Student: The target is an HK97 gp10 family phage protein, with this sequence: MPKDFTNLGDLTKYLSRQITESLNDNVAKAAVKTMQEEIEDEVYDAYSPKVYERKYYQDGLIDEDNIETKMIDAKTLEIQNVRSDGDKNVAYIVETGEGYTYDVPKELTDGRPFTQETKRRLKEEGIAKQAMKDGLHQRGMDARN

The starting binder is: SEQERKLRRYAELGEEHFRVRREYDRRRAEVGDDDDPEVRRLRRRIRELSGEMSELLAELGLYPTWDGVQVRLVDSAGNVLELNVEN

Backbone model:
């Protein structure tokens, strides 16, 4: 939204809010999408199926409602998969390979570290940076590197 | 003053940028084609406006950066994995 700016301080506050909004919107959406892709690639697609409850952990991990985002402060976005089933921390079991209540193939006990891979892609593939730039551009800012 | 004039100009450009951005979004959704002549024209206008606005910020001594912006991922074991969003 356009603003009337009576001094540099007003404009500076406006610019700071645009940065925070781009992080909480554009970057957050990109991070959630990246985590969903990593869950699909690392957990769902790479999994060698056996006769057991593949559906048990596949349900819910990819749901947006289980990938929480929140602003810790004006410049820090936090992301966590919180998929649980009653007292079972499903995200923990899948990611670490620990805590299965039944026999599973060895591959599952090595874990599927989808959070670390999400972080790697957000940084190394430039996804977080590009999402921030796109969000700022949509808000009238060509930010400098 | 000259500073006040530049602040008003920035607000004027920002209003036009917002208007053109909404038109771009609407047209892009309608045609679904990045090569559509009107979509290309609007994208070019957005770039021009953003450039003028960035120049005004520089003339005002303001250089928008996102230094210190971070994403934290908390894995399922409770480890905090941090990355800086580079500008």
């Amino acid at each position: 939204m356009p603003k009337d700016f009576t001094n540099l301080g007003d404009l500076t506050k406006y610019l700071s809010r645009q940065i925070t909004e781009s992080l909480n919107d554009n970057v957050a959406k990109a991070a959630v999408k990246t985590m969903q892709e990593e869950i699909e690639d690392e957990v769902y697609d790479a999994y060698s199926p056996k006769v057991y409850e593949r559906k048990y952990y596949q349900d819910g991990l990819i749901d947006e409602d289980n990938i929480e985002t929140k602003m810790i402060d004006a410049k820090t976005l936090e992301i966590q998969n919180v998929r649980s089933d009653g007292d079972k921390n499903v995200a923990y079991i899948v990611e670490t390979g620990e805590g299965y209540t039944y026999d599973v193939p060895k591959e599952l006990t090595d874990g599927r570290p989808f959070t670390q891979e999400t972080k790697r892609r957000l940084k190394e593939e430039g996804i977080a940076k590009q999402a921030m730039k796109d969000g700022l551009h949509q808000r009238g800012m060509d930010a400098r590197n | 003053s000259e500073q006040e004039r530049k602040l008003r100009r920035y607000a004027e450009l920002g209003e036009e940028h917002f208007r053109v951005r909404r038109e771009y979004d609407r047209r892009r959704a309608e045609v679904g084609d990045d090569d559509d002549p009107e979509v290309r024209r609007l994208r070019r206008r957005i770039r021009e406006l953003s450039g003028e606005m960035s120049e005004l910020l520089a003339e005002l001594g303001l250089y928008p950066t996102w230094d210190g912006v971070q994403v934290r991922l908390v894995d399922s074991a409770g480890n905090v994995l941090e990355l800086n969003v580079e500008n």

Tutor: Every structure and effect here is a computed prediction, with nothing measured in a lab.

Student: What does threonine in place of the binder's Leu73 do?

Tutor: The predicted effect is neutral, so leucine stays. From the first strand, it rests against the target's helical Thr115, Thr118, Lys119 and Leu122. The smaller threonine keeps only Lys119 but picks up target Ile79, which may compensate.

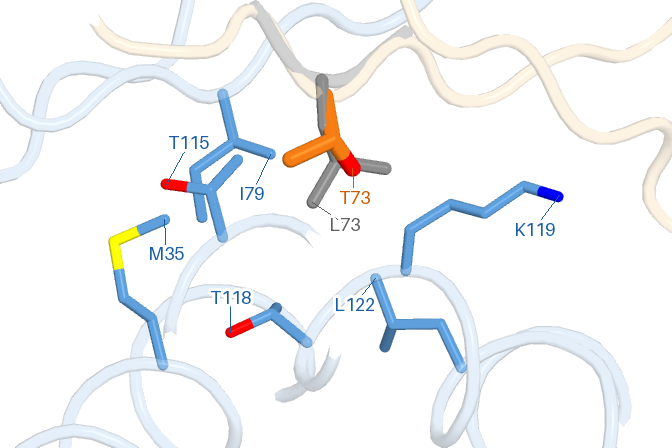
Threonine in place of Leu73 near target Ile79 and Lys119, with the old side chain gray, the new one orange and target residues blue. Here and below, any dashes link polar atoms that lie close in one sampled model; the description keeps to bonds found in a majority of the models.

Student: And glycine in place of Trp66?

Tutor: This candidate is expected to be a stronger binder and becomes the running best. The loop tryptophan lies against target Met132, Lys133, Leu136 and Ala143, whereas glycine only grazes Met132 and Leu136. Losing contact does not explain a gain, but a smaller, more flexible residue may let the binder settle: its Asn84 backbone now hydrogen-bonds to target Lys123.

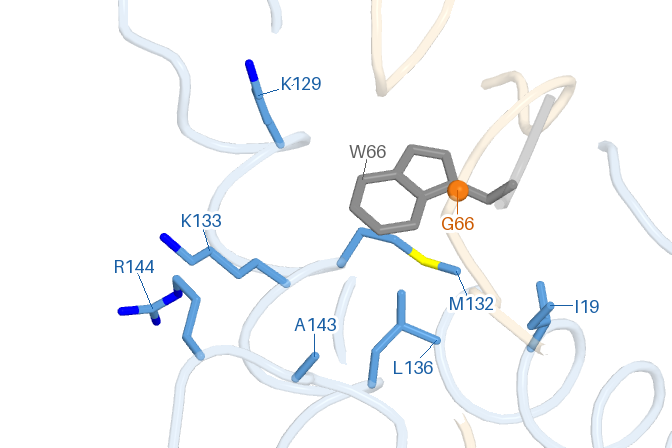
Glycine in place of Trp66, near target Met132, Lys133 and Leu136.

Student: What about glutamate in place of Leu7, arginine in place of Glu48 and asparagine in place of Ser76?

Tutor: The predicted effect is strongly negative, and all are dropped. Leu7, in the first helix, nestles against target Phe5, Asn7, Leu8 and Leu11, which glutamate hardly reaches. Position 48, in the second helix, has no stable contact either way. Loop residue 76 trades hydrogen bonds with target Ala91 and Glu95 for Gln80 and Asn81. A charge facing the greasy patch is a plausible culprit, though no mutation is isolated.

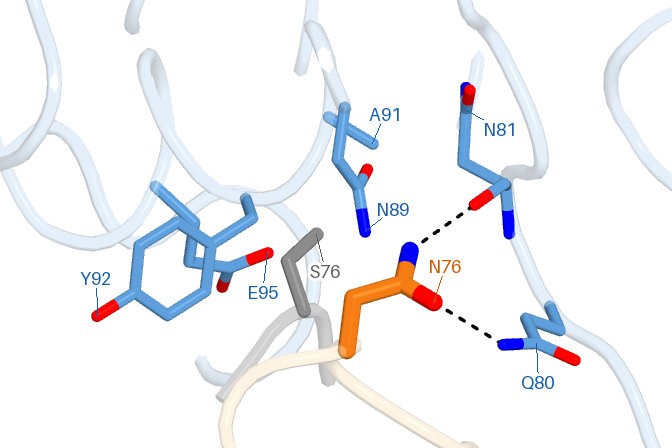
Asparagine in place of Ser76, near target Gln80, Asn81 and Glu95.

Student: How does threonine in place of Ser54 fare?

Tutor: Predicted binding is about the same, so serine remains. Both second-helix residues hydrogen-bond to the backbone of target Asp142, and the shared hydroxyl probably makes them interchangeable.

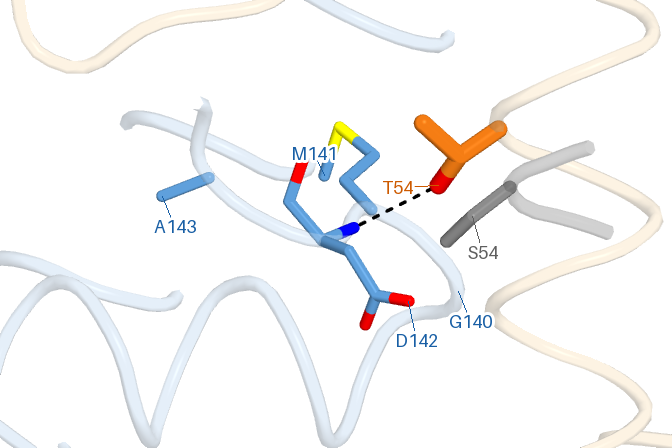
Threonine in place of Ser54, near target Asp142.

Student: And leucine in place of Glu86?

Tutor: That is expected to give a weaker binder and is set aside. The loop glutamate only brushes target Lys129 and Met132, while leucine settles against Met132 and Leu136. That looks like a good hydrophobic match, but the binder's Asn84 loses its hydrogen bond to target Lys123. The contacts give no clear cause.

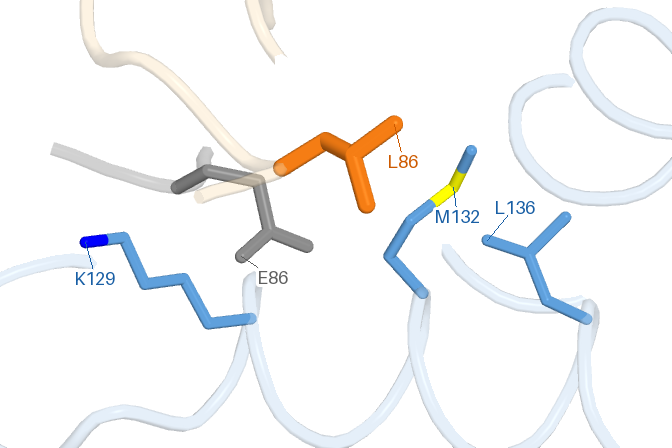
Leucine in place of Glu86, near target Lys129, Met132 and Leu136.

Student: What comes of alanine in place of Glu55?

Tutor: No real change is predicted, and the running best stands. Neither side chain at this second-helix position holds a steady contact with the target, so there is probably little to lose.

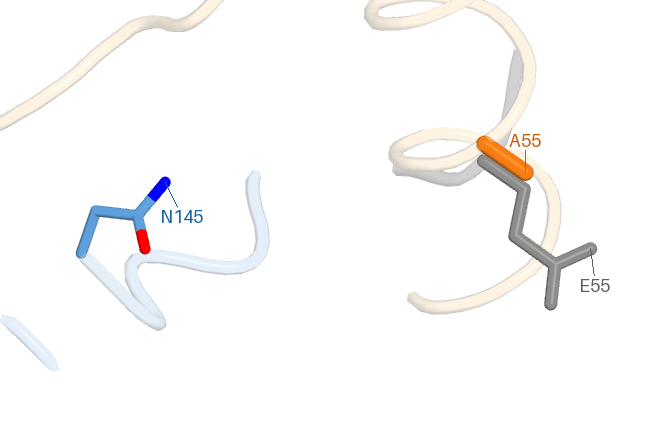
Alanine in place of Glu55, with target Asn145.

Student: How about aspartate in place of Gly14?

Tutor: The predicted effect is positive, and the mutation joins Gly66 in the running best. Glycine, in the first helix, scarcely meets target Met1. Aspartate touches target Tyr14 and hydrogen-bonds to it. A carboxylate suits a tyrosine hydroxyl, so this new link likely explains the gain.

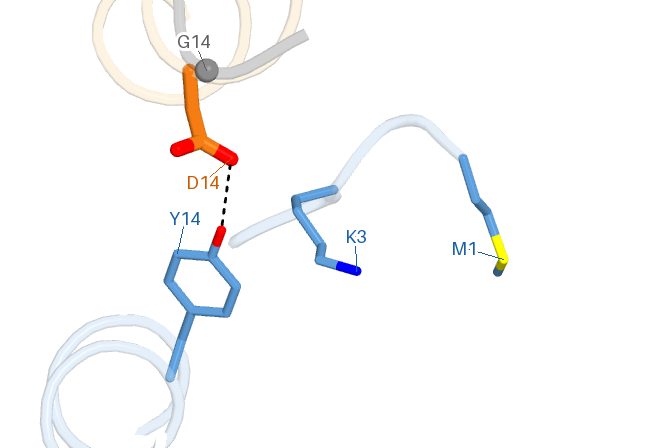
Aspartate in place of Gly14, near target Met1, Lys3 and Tyr14.

Student: And leucine in place of Asp67?

Tutor: A weaker binder is expected, so aspartate stays. Its backbone hydrogen-bonds to target Lys75, just ahead of the binder's first strand. Leucine gives up that bond and contacts target Ile19, Met132 and Leu136, while the binder's Pro64 leaves target Met141. Burying the leucine may pull this loop out of position.

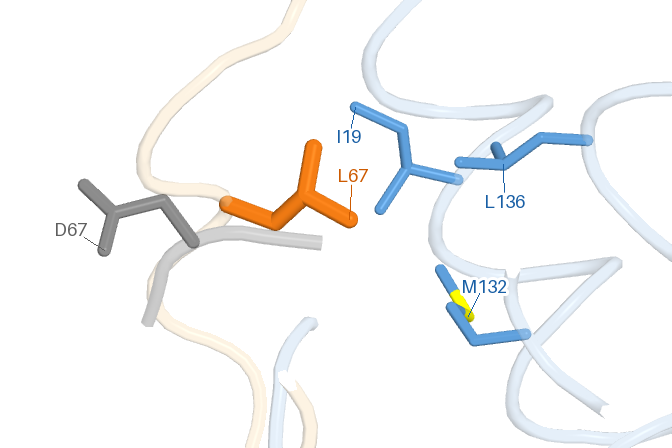
Leucine in place of Asp67, near target Ile19, Met132 and Leu136.

Student: What does leucine in place of Glu86 do now that the binder has Asp14?

Tutor: The predicted effect is again negative, and it is not kept. Leucine replaces glutamate's glancing contacts with firmer contact to target Met132 alone. Elsewhere, the binder's His17 loses a hydrogen bond to target Gln138, and its Leu57 parts from target Leu11. The local gain may be too small to offset shifts elsewhere.

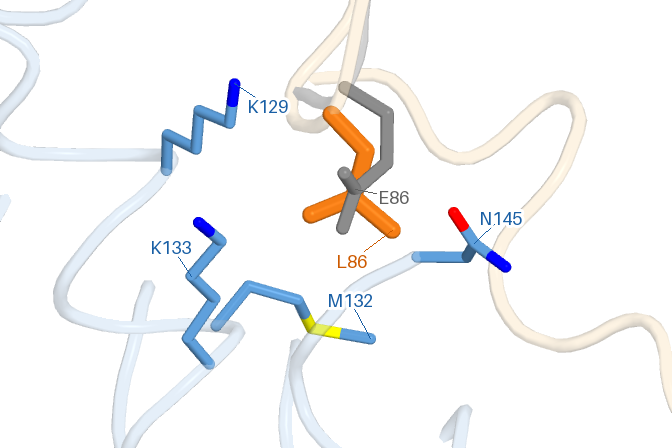
Leucine in place of Glu86, near target Lys129, Met132 and Lys133.

Student: What about phenylalanine in place of Tyr10, asparagine in place of Ser76 and glycine in place of Val80?

Tutor: Together their predicted effect is neutral, and none is carried forward. In the first helix, phenylalanine covers target Phe5 and Leu11 as tyrosine does, suggesting the ring is what matters. Position 80, in the second strand, has no lasting contact either way. Asn76 again bonds to target Gln80 and Asn81, so it seems unlikely to explain the earlier large loss alone, which adds suspicion to the binder's Glu7.

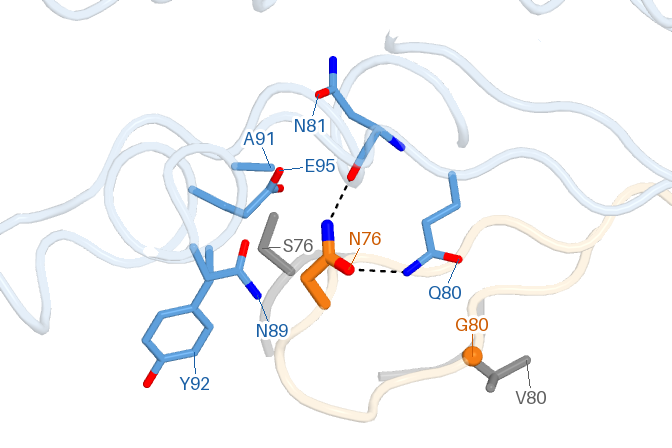
Asparagine in place of Ser76 and glycine in place of Val80, with target Gln80, Asn81 and Tyr92.

Student: And valine in place of Ser54?

Tutor: This candidate is expected to be a weaker binder and is dropped. In the running best, serine hydrogen-bonds to the backbone of target Gly140 and Asp142. Valine still touches Asp142, but its side chain cannot make those bonds. Since the similarly shaped threonine is tolerated, the missing hydroxyl is the likely cause.

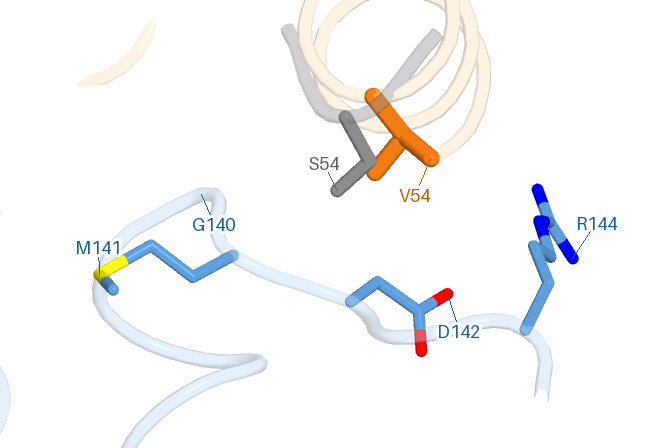
Valine in place of Ser54, near target Gly140 and Asp142.

Student: What happens with methionine in place of Ser50, glutamine in place of Ser76 and leucine in place of Glu86?

Tutor: The predicted effect is positive, and all three enter the running best. In the second helix, methionine exchanges serine's hydrogen bond to the target's His137 backbone for broader contact across His137, Gly140 and Met141. Glutamine lets go of target Glu95 and hydrogen-bonds to Asn89 and the Asn81 backbone, still touching Ala91 and Tyr92. Leucine again meets target Met132. The binder's Arg21 also gains a bond to target His137, while its Ser54 loses the one to Asp142. Leu86 is unfavorable alone, so the benefit probably comes from Met50, Gln76 or both.

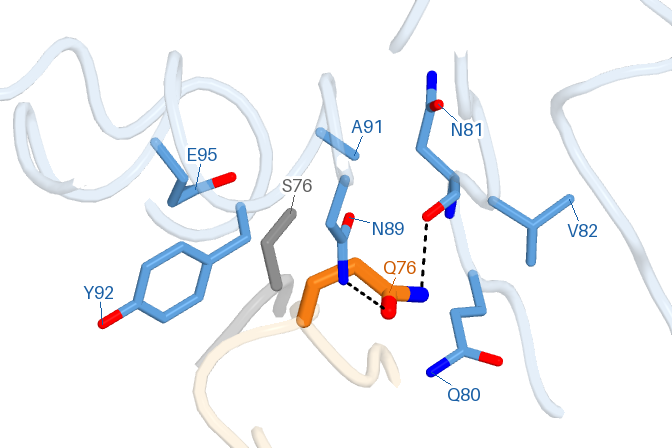
Glutamine in place of Ser76, near target Asn81, Asn89 and Tyr92.

Student: How does glutamine in place of Arg21 fare?

Tutor: Binding is expected to stay about level, and arginine is retained. From the first helix, it hydrogen-bonds to target His137 and Gln138, whereas glutamine merely touches Gln138. The binder's His17 picks up contacts with both, perhaps covering the loss.

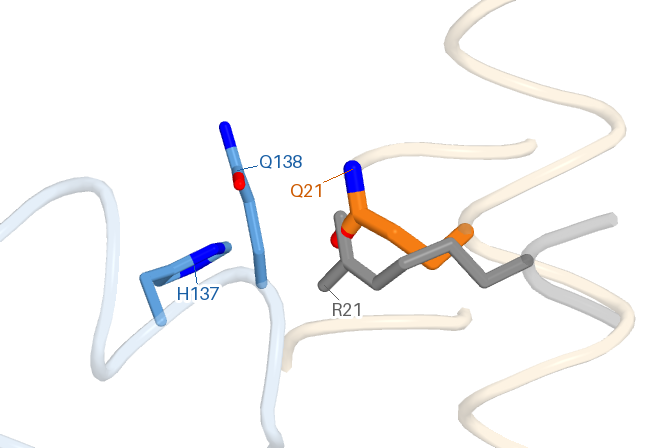
Glutamine in place of Arg21, near target His137 and Gln138.

Student: And tyrosine in place of Leu73?

Tutor: It is expected to make a much weaker binder, so leucine stays. Tyrosine keeps target Thr115, Lys119 and Leu122, loses Thr118 and adds Ile79. That modest exchange hardly explains the drop. With threonine tolerated here, the ring may simply be too bulky for the space between the target's strand and helix.

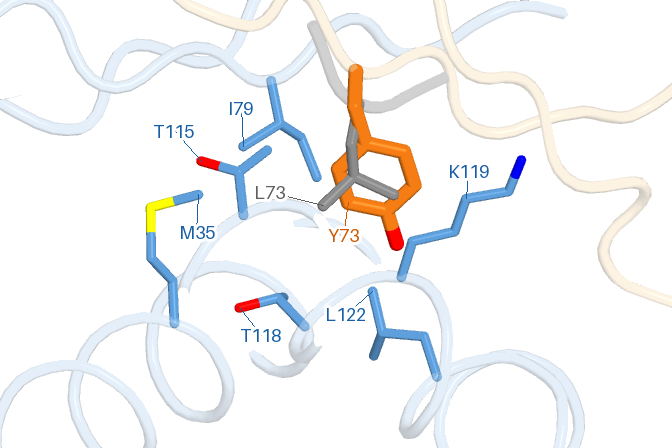
Tyrosine in place of Leu73, near target Ile79, Thr118 and Leu122.

Student: What about aspartate in place of Pro64?

Tutor: The predicted effect is sharply negative, and proline remains. It sits in a loop against the target's hydrophobic Leu15 and Met141, while aspartate finds no steady partner. The binder's Leu7 and Tyr10 also leave target Phe5, and its Asp14 and Glu15 form salt bridges with target Arg144. Swapping a rigid, nonpolar residue for a charge seems to shift how the binder sits.

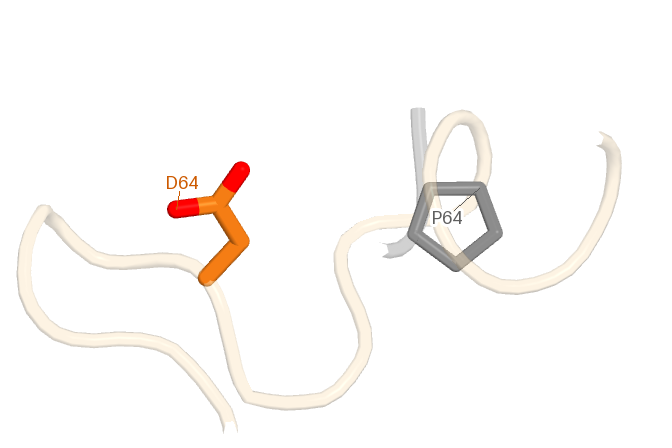
Aspartate in place of Pro64, with the old binder laid onto the new pose.

Student: And lysine in place of Leu60?

Tutor: A far weaker binder is expected, and the mutation is discarded. Leucine, in the second helix, meets target Leu8, but lysine holds no stable contact. Again the binder's Leu7 and Tyr10 come off target Phe5 and its Asp14 pairs with target Arg144. The charge probably disrupts the hydrophobic cluster around the target's N-terminal end.

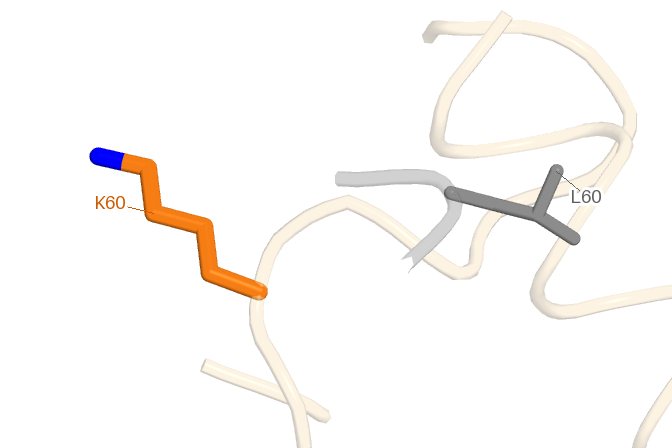
Lysine in place of Leu60, with the old binder laid onto the new pose.

Student: Which candidate is best overall?

Tutor: The one carrying Asp14, Met50, Gly66, Gln76 and Leu86. It is expected to be a much stronger binder than the start, and its interface is confidently predicted. Its sequence is: SEQERKLRRYAELDEEHFRVRREYDRRRAEVGDDDDPEVRRLRRRIRELMGEMSELLAELGLYPTGDGVQVRLVDQAGNVLELNVLN

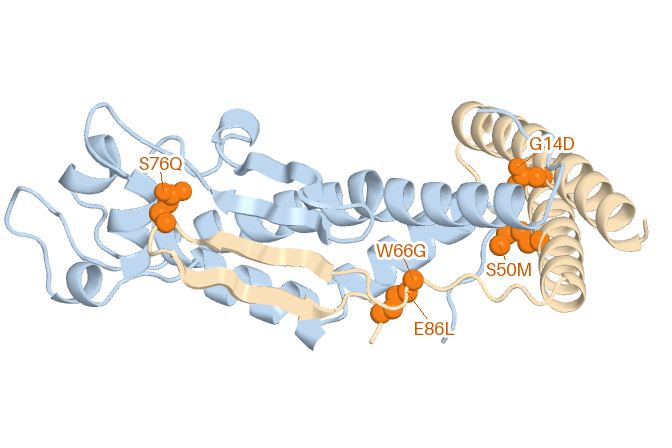
The final complex, with the target pale blue, the binder pale orange and side chains that differ from the start as orange spheres.

Student: What does this target want from a binder?

Tutor: The predictions favor nonpolar residues at binder positions 7, 60 and 64, with an aromatic ring at 10, covering target Phe5, Leu8, Leu11, Leu15 and Met141. Binder residues 70 to 74 pair backbone to backbone with target Lys75, Leu77 and Ile79, and position 73 accepts leucine or threonine. Around that core, they favor aspartate at 14 for target Tyr14, a hydroxyl at 54, glycine over tryptophan at 66 and aspartate over leucine at 67. Met50 and Gln76 are supported only as part of a combination.

They disfavor charges facing the hydrophobic patch, tyrosine at 73 and valine at 54. Extra greasy contact is not enough by itself either: leucine introduced alone at 67 or 86 weakens predicted binding.